# Nanobody design against a mycobacterial DUF2694 protein

The target is a DUF2694 domain-containing protein from Mycobacterium sp.; the sequence shown may be one domain of it. The binder is a nanobody of 122 residues. Both chains are numbered sequentially, not by an antibody scheme.

Target sequence: MQTQTESPTYVESSRDGAVMVEIDSDGLVQRVQIEPEVNAEWTAEVLAERLFHLYTLAVMRARCDHLKRMNEAGADLPPSDAWPSQEQVAAYRARWVTF

Starting nanobody: QVQLQESGGGLVQAGGSLRLSCAASGSNFIFVIMGWYRQAPGKEREFVATIFQTGTALYADSVKGRFTISRDNAKNTVYLQMNSLKPEDTAVYYCAVYAVSRSPIVLPYRYWGQGTQVTVSS

Predicted complex (target, then binder):
Amino acid sequence: MQTQTESPTYVESSRDGAVMVEIDSDGLVQRVQIEPEVNAEWTAEVLAERLFHLYTLAVMRARCDHLKRMNEAGADLPPSDAWPSQEQVAAYRARWVTF
Amino acid sequence: QVQLQESGGGLVQAGGSLRLSCAASGSNFIFVIMGWYRQAPGKEREFVATIFQTGTALYADSVKGRFTISRDNAKNTVYLQMNSLKPEDTAVYYCAVYAVSRSPIVLPYRYWGQGTQVTVSS
């Protein structure tokens, strides 16, 4: 069993990588990266909304992985709003993270 | 659920300054993006500024250089320092937050405060 030194991080970005959000497994933001050309292309309001979609998707992935680990350890929990399935993660990405 | 309490509005002379505050509360919430919108009578609500949990800030072009957004993560409070105020800044200012519940996760949701009046006289 590995020693506990650091939780995994989750990264989500725009298609071209110009905008990126990185979180820890608890949903705390570690890093936000915005390339300069985005400020000329997106309004600040659009950018804020898109950053929140990237953040939300990253959180869903973290919780999906956590559910998987709990079930591998025998918890036998179904997917829920708090513990999304891989299908729910993919659906959110397809609906909201289209940039 | 999420509660937002705005303060700091009032009447000020053109060229003056005001500082708005908005305290966010709600058990099991992370307040990811906090910010301000404003609405003048007969106009649509417009974006003013937001600040990310890390301190990254975004501003509408109309307020860049005059307004500064900041936040205190320990208090879940966002501030808007408004300098060099103009009559066209007269509006009701609304605190807005994007927040995620720690349990359960809900779809992206923007929560609104009640608004605080800012009036800039010429």

The site is mostly helical. Its center is greasy, with Leu47, Ala48, Leu51, Phe52, Tyr55 and Thr56, and charged Glu45, Glu49 and Arg63 lie around it. Strand residues Val32 and Ile34, the loop at Gly27 and Val29, and a second loop from Asp81 to Pro84 complete it.

In the starting design, CDR1 and CDR2 covered the strand and the nearby helix, with binder Phe52 on target Val29, Val32 and Leu51, and binder Leu58 on target Leu47 and Ala48. CDR3 reached Phe52, Tyr55, Thr56 and Arg63 of the target, and binder Arg110 formed a salt bridge with target Glu49.

The structures and binding effects described here are all computed predictions; none was measured. Each round mutated the best design so far, which was replaced only when a variant was predicted to bind better.

## Round 1: T54L + L58N

This pair of CDR2 mutations brought a large predicted loss, and the best design so far stayed as it was. Thr54 had rested on target Val29, and Leu58 on target Leu47 and Ala48. With both changed, the model found no reliable placement for the binder. Polar Asn58 probably suited that greasy patch poorly, though the pair doesn't isolate it.

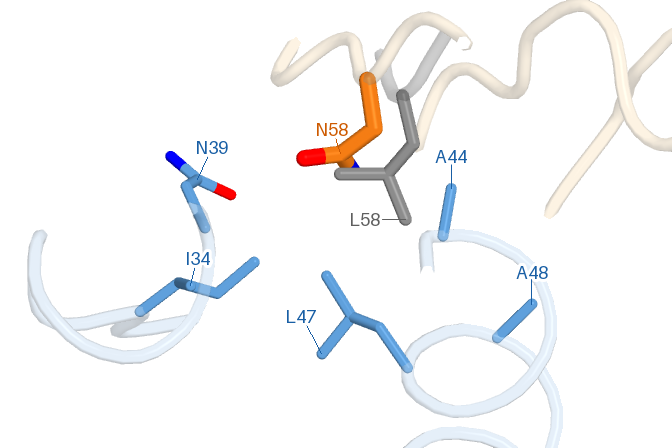
Close-up of L58N, with the old side chain in gray, the new one in orange and the target's Ile34, Asn39, Ala44, Leu47 and Ala48 in blue. Each close-up shows one of several predicted models, with close polar atoms joined by dashes; the text counts only contacts that most of the models share.

## Round 2: V32I + S101T

Computed binding went down with these mutations in CDR1 and CDR3, so neither was kept. Ile32 still sat against target Tyr55, as Val32 had. Thr101, however, lost the hydrogen bond that the Ser101 backbone had made to target Arg63, and the salt bridge from binder Arg110 to target Glu49 vanished too. Losing these polar links may explain the drop.

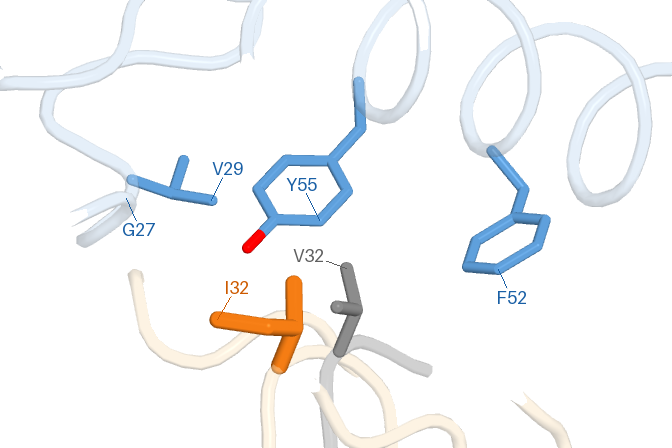
Close-up of V32I beside the target's Gly27, Val29, Phe52 and Tyr55.

## Round 3: T54R + P108G

The variant came out far behind in the prediction and was dropped. Thr54 had touched target Val29 from CDR2, while Pro108 in CDR3 had covered target Phe52 and Thr56. The modelled complex was too uncertain to show new contacts. Glycine has no side chain to cover Phe52, a likely cost, but the large, charged Arg54 could equally be to blame.

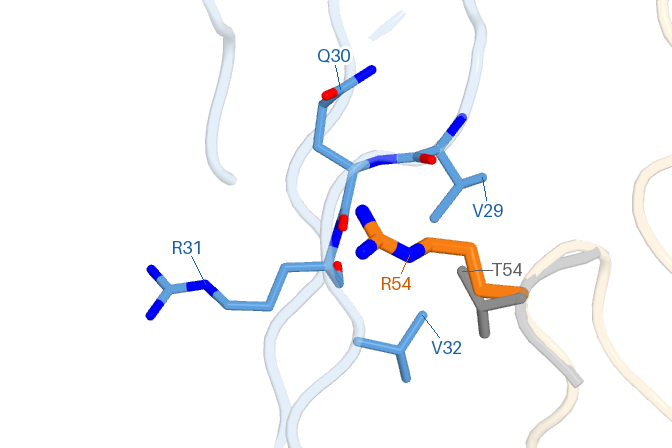
Close-up of T54R, laid onto the earlier design's pose, near the target's Val29, Gln30, Arg31 and Val32.

## Round 4: N28S + I33L

These two CDR1 mutations came out ahead in the prediction and were carried forward. Residue 28 had no steady contact with the target before or after. Ile33 had pressed on target Phe52, whereas Leu33 only grazed target Ala48. On paper that is less contact, so the contacts don't explain the gain.

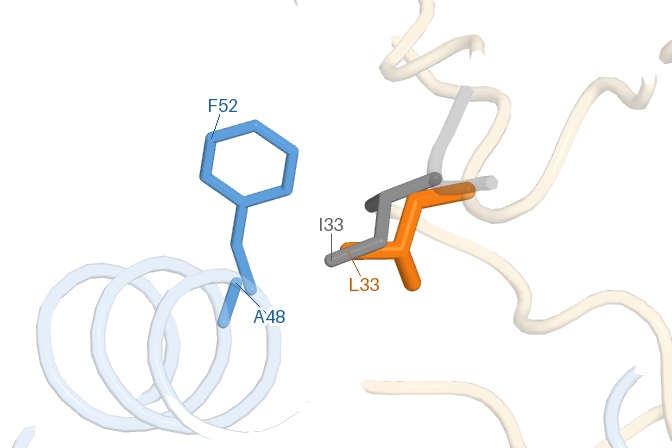
Close-up of I33L beside the target's Ala48 and Phe52.

## Round 5: T56I + L58A + Y98F + I105W

Together, these four mutations were predicted to diminish binding severely, and the best design so far stood. Leu58 had covered target Leu47 and Ala48, and Tyr98 had lain on target Phe52; Thr56 and Ile105 had made only marginal contacts. No dependable pose emerged for the variant. The small Ala58 probably left part of the helix uncovered, but four changes at once hide their separate effects.

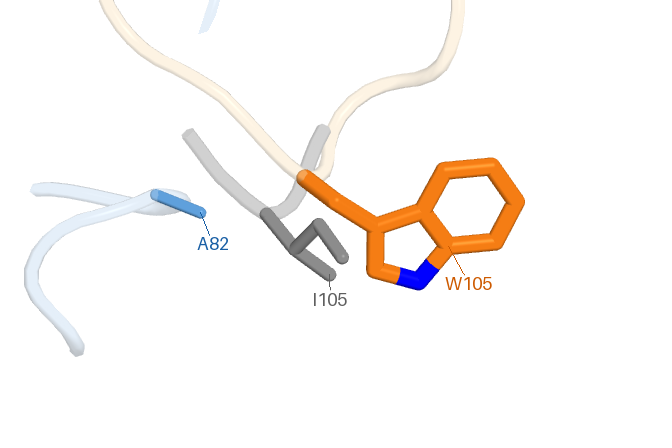
Close-up of I105W near the target's Ala82.

## Round 6: I30R + L33F + F52E + T54D

A large predicted loss followed this set in CDR1 and CDR2, and none of it was kept. Ile30 had rested on target Leu28, Phe52 on target Val32 and Leu51, and Thr54 on target Val29. Once more the binder could not be placed with confidence. Three new charges in a largely nonpolar area are the likeliest problem, Glu52 among them.

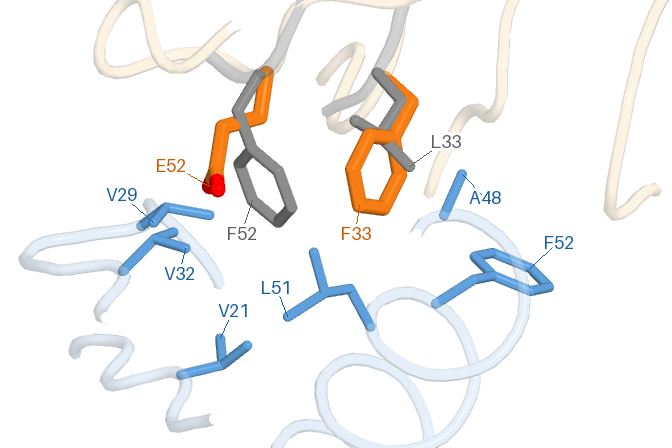
Close-up of F52E + L33F, laid onto the earlier design's pose, with the target's Val21, Val29, Val32, Ala48, Leu51 and Phe52.

## Round 7: F52Y + P108G

Computed binding went down sharply for this pair, which was not carried forward. Binder Phe52 had packed against target Val32 and Leu51, and Pro108 against target Phe52, Tyr55 and Thr56. The prediction gave no trustworthy arrangement to compare. Tyr52 adds a polar hydroxyl and Gly108 removes a side chain; either may have hurt.

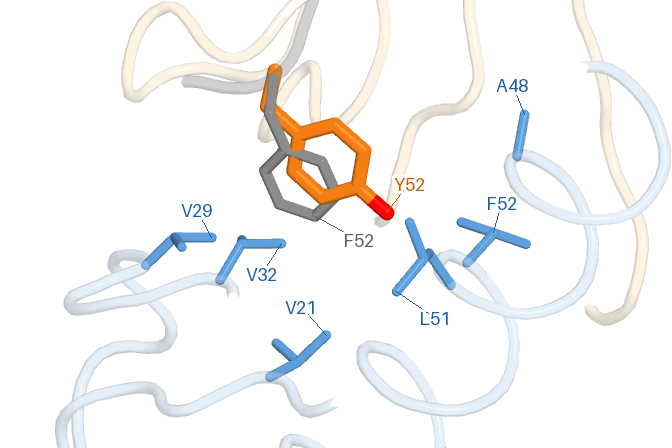
Close-up of F52Y beside the target's Val21, Val29, Val32, Ala48, Leu51 and Phe52.

## Round 8: Y98F + P104V

This CDR3 pair came out behind in the prediction, and the best design so far was retained. Phe98 held on to target Phe52 and also met target Glu49. Val104 gave up the contact Pro104 had made with target Trp83, and the backbone hydrogen bond from binder Val106 to target Arg63 was lost. Those losses may outweigh what Phe98 gained.

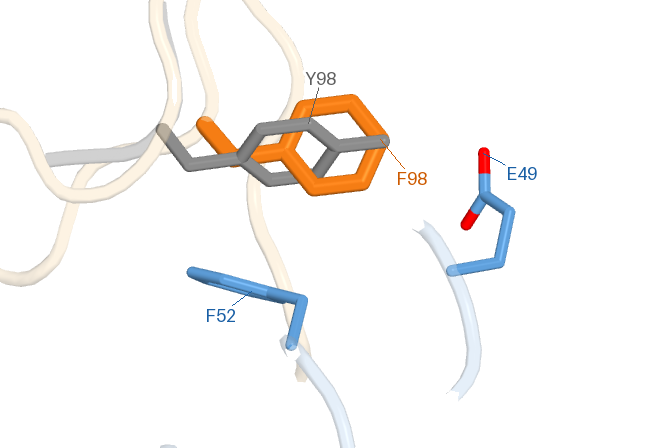
Close-up of Y98F beside the target's Glu49 and Phe52.

## Round 9: T54V + V106P

The pair was predicted to boost binding and became part of the best design so far. Val54 stayed on target Val29, where a nonpolar side chain fits. Pro106 exchanged the backbone hydrogen bond of Val106 to target Arg63 for packing on target Val59, Met60 and Arg63. Elsewhere, binder Tyr37 gained a hydrogen bond to target Glu45. The added nonpolar contact probably helped, but the two mutations were not tested apart.

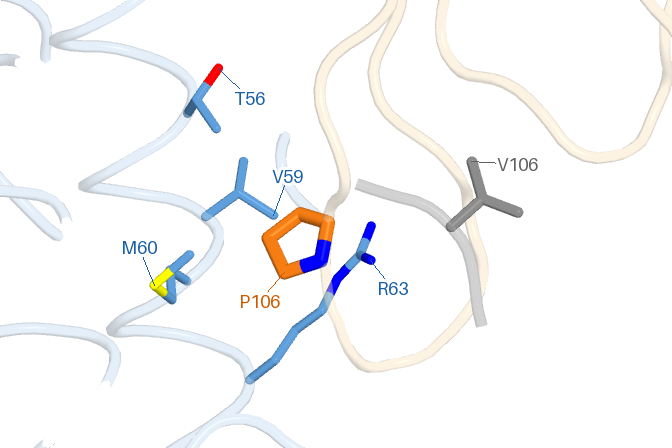
Close-up of V106P, with the old binder laid onto the new pose, near the target's Thr56, Val59, Met60 and Arg63.

## Round 10: F31L + F52L + Y98R + Y109S

With these four mutations, computed binding went up, and all were carried forward. Leu52 kept only target Val32 of the contacts Phe52 had made, and binder Gln53 let go of target Val29. Arg98 stayed on target Phe52 and formed a salt bridge with target Glu49, as did binder Arg110. Residues 31 and 109 had little contact either way. The paired opposite charges are a plausible source of the gain.

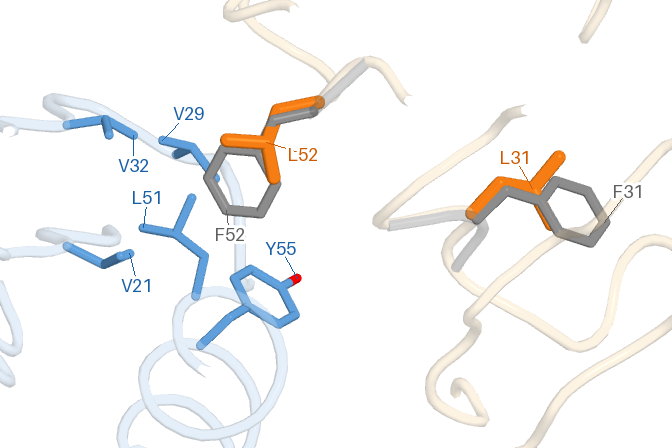
Close-up of F52L + F31L beside the target's Val21, Val29, Val32, Leu51 and Tyr55.

## Round 11: L52W + I105Y

A large predicted loss came with these two aromatic replacements, so the best design so far was unchanged. Trp52 touched more of the target than Leu52 had, adding Val29, Leu51 and Tyr55 to Val32. Tyr105 left target Ala82, Trp83 and Pro84 for Arg63, and the hydrogen bond from binder Tyr37 to target Glu45 disappeared. The bulkier side chains may have disturbed their surroundings; more contact at residue 52 did not rescue the design.

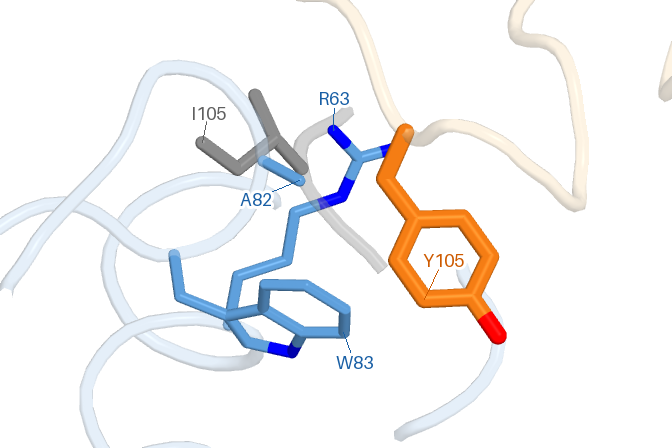
Close-up of I105Y, with the old binder laid onto the new pose, near the target's Arg63, Ala82 and Trp83.

## Round 12: V32D + S103G

The variant was predicted to bind far less well and was discarded. Val32 had packed on target Phe52 and Tyr55, while Asp32 merely brushed Phe52. The backbone hydrogen bonds from binder residues 103 and 104 to target Arg63 were also lost. A negative charge against two aromatic residues is a likely cause, though S103G clouds the reading.

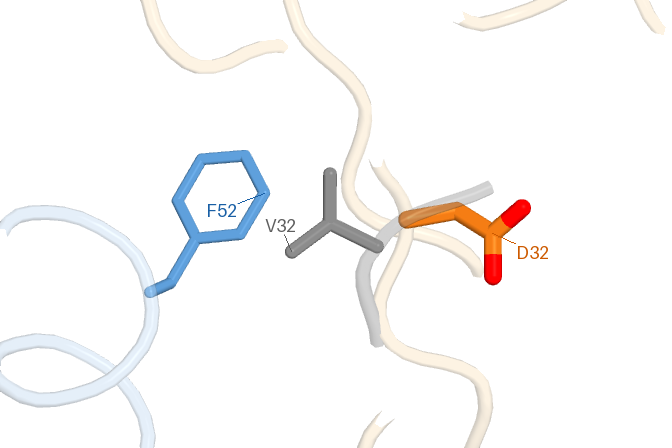
Close-up of V32D, with the old binder laid onto the new pose, near the target's Phe52.

## Round 13: R98Y + P106A

This CDR3 pair gave a predicted loss, and neither mutation was kept. Tyr98 still lay on target Phe52 but could not replace the salt bridge of Arg98 with target Glu49. Ala106 lost the packing on target Val59, Met60 and Arg63, making a backbone hydrogen bond to Arg63 instead. Losing the charge pair probably mattered, but the smaller Ala106 may have contributed.

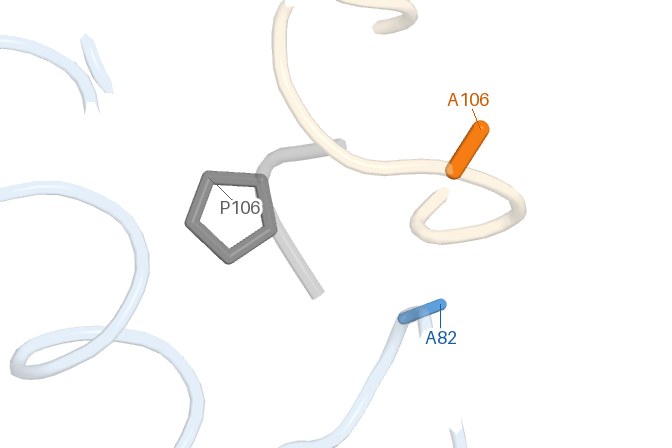
Close-up of P106A, with the old binder laid onto the new pose, near the target's Ala82.

## Round 14: T50L + L52N + I105R + R110Y

These four mutations left the design far behind in the prediction, and the previous best held. Leu52 had rested on target Val32, Ile105 on target Ala82, Trp83 and Pro84, and Arg110 had paired with target Glu49. The model could not settle how the variant would bind. R110Y removes a positive charge facing Glu49, one probable cost among several.

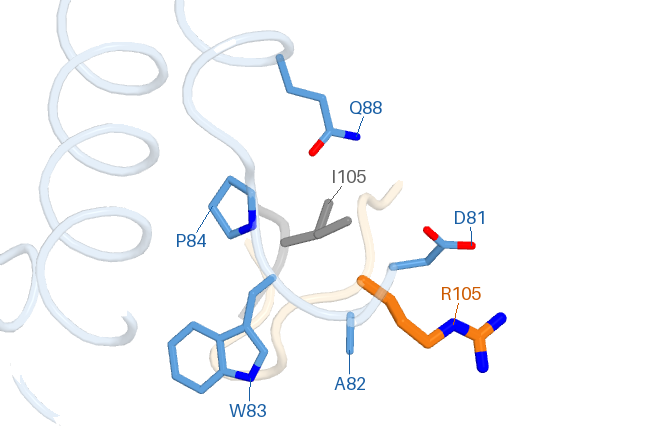
Close-up of I105R, laid onto the earlier design's pose, near the target's Asp81, Ala82, Trp83, Pro84 and Gln88.

## Round 15: V54T + P106V

Computed binding fell steeply with this pair, which restored the starting residues at both positions, and it was not adopted. The binder was modelled in a different pose: Thr54 hovered near target Val11, Glu12, Arg61 and Arg93 instead of packing on Val29, and Val106 had no steady contact. Because the whole pose moved, the contacts cannot show which mutation was responsible.

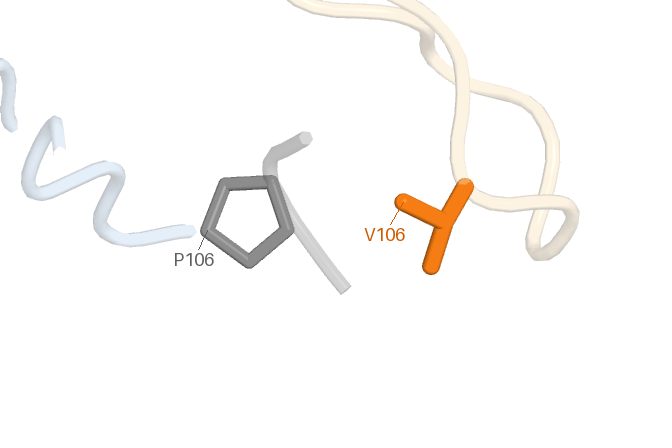
Close-up of P106V, with the old binder laid onto the new pose and no target residue close enough to be drawn.

## Round 16: L33T + R102I

This pair, too, was predicted to diminish binding by a wide margin, and the best design so far remained in place. Leu33 had packed on target Ala48, and Arg102 had made slight contact with target Arg63. No firm pose was available for the variant. The more polar Thr33 may have suited Ala48 less well, but the loss cannot be assigned to it alone.

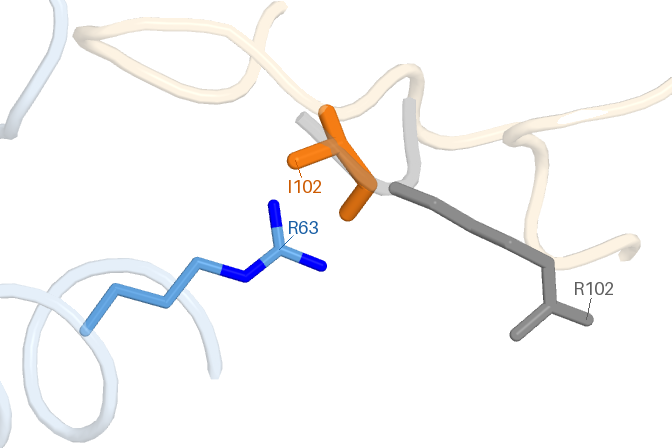
Close-up of R102I, laid onto the earlier design's pose, near the target's Arg63.

## Round 17: L33F + S109E

The prediction put this variant behind, and both mutations were dropped. Phe33 shifted from target Ala48 to Leu51 and Phe52, and Glu109 found no steady partner. Binder Val32 lost target Phe52, and Leu52 lost target Val32. The larger ring at 33 may have displaced these neighbors, at a cost its own new contacts did not repay.

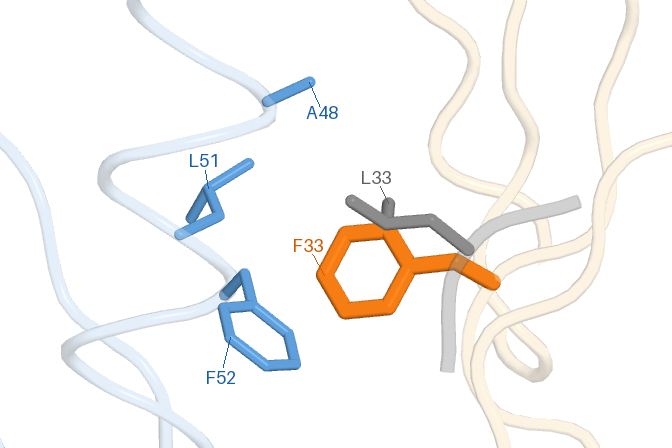
Close-up of L33F beside the target's Ala48, Leu51 and Phe52.

## Round 18: V32L + L52Y + Q53G + S101V

A severe predicted loss met this four-way change, and nothing was carried forward. Val32 had packed on target Phe52 and Tyr55, Leu52 on target Val32, and the Ser101 backbone had bonded to target Arg63. The variant had no pose clear enough to interpret. Tyr52 brings both bulk and polarity to a spot held by leucine, a possible but unproven cause.

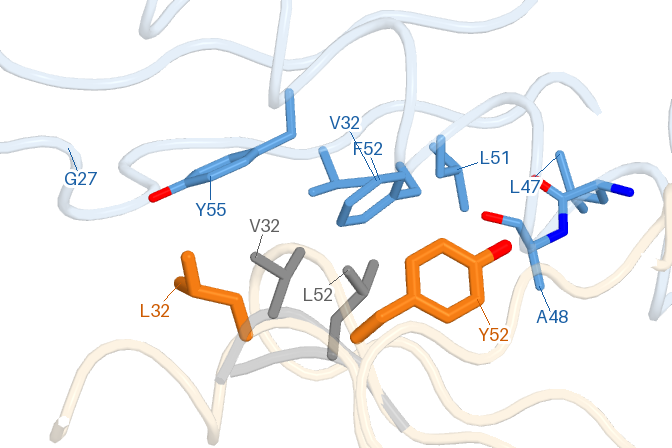
Close-up of V32L + L52Y, laid onto the earlier design's pose, with the target's Gly27, Val32, Leu47, Ala48, Leu51, Phe52 and Tyr55.

## Round 19: V100I + S103G

Computed binding was essentially unchanged by these CDR3 mutations, so the best design so far was kept. Ile100 held target Phe52, Tyr55 and Thr56 and also reached Val59. Gly103 preserved the backbone hydrogen bond to target Arg63, which needs no side chain. Binder Leu52 lost target Val32, while Ile30 gained Tyr55; these small shifts may have balanced out.

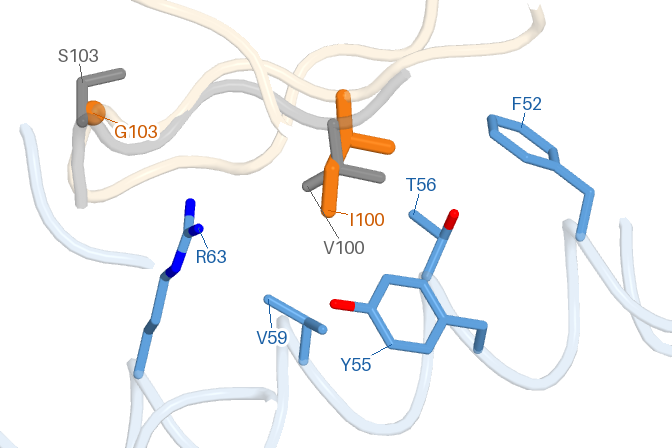
Close-up of V100I + S103G beside the target's Phe52, Tyr55, Thr56, Val59 and Arg63.

## The overall best design

The overall best was the variant from round 10. It carries N28S, F31L, I33L, F52L, T54V, Y98R, V106P and Y109S, and its predicted gain over the starting nanobody is large.

Final nanobody: QVQLQESGGGLVQAGGSLRLSCAASGSSFILVLMGWYRQAPGKEREFVATILQVGTALYADSVKGRFTISRDNAKNTVYLQMNSLKPEDTAVYYCAVRAVSRSPIPLPSRYWGQGTQVTVSS

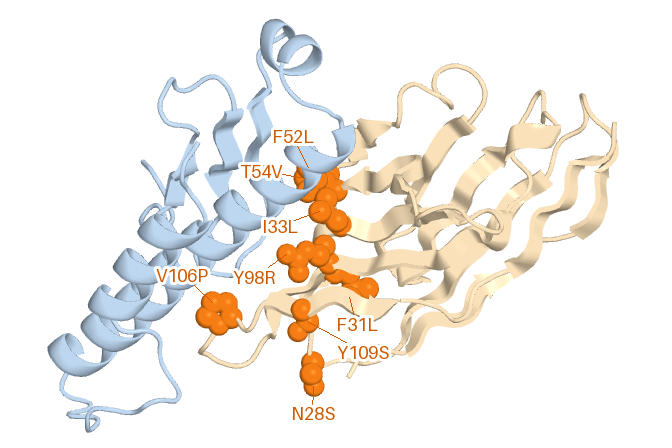
The whole final complex, with the target in pale blue, the binder in pale orange and the side chains that differ from the start as orange spheres.

## What this target wants from a binder

The predictions favor a nonpolar core of modest size. Val32 sits on target Phe52 and Tyr55, and isoleucine, leucine and aspartate there all appeared in losing variants. Leu33 suits Ala48; phenylalanine and threonine did not come out ahead. At 52, leucine was carried forward, whereas glutamate, tyrosine, tryptophan and asparagine each came with large losses. Val54 and Leu58 cover Val29 and the Leu47–Ala48 patch, where polar or charged replacements fared badly in combination.

Around that core, positive charge facing Glu49 is favored: Arg98 and Arg110 both pair with it. In CDR3, Pro106 and Pro108 offer nonpolar contact, and Ile105 fits the Ala82–Pro84 loop better than the tryptophan, tyrosine or arginine tried. Residue 100 accepts valine or isoleucine. Backbone hydrogen bonds from residues 101, 103 and 104 to Arg63 are worth preserving, and glycine at 103 can keep its bond.

What the predictions advise against is charge in the greasy center, oversized rings at 33, 52 or 105, and glycine at 108. Since every round combined mutations, these are leanings for single positions, not proven rules.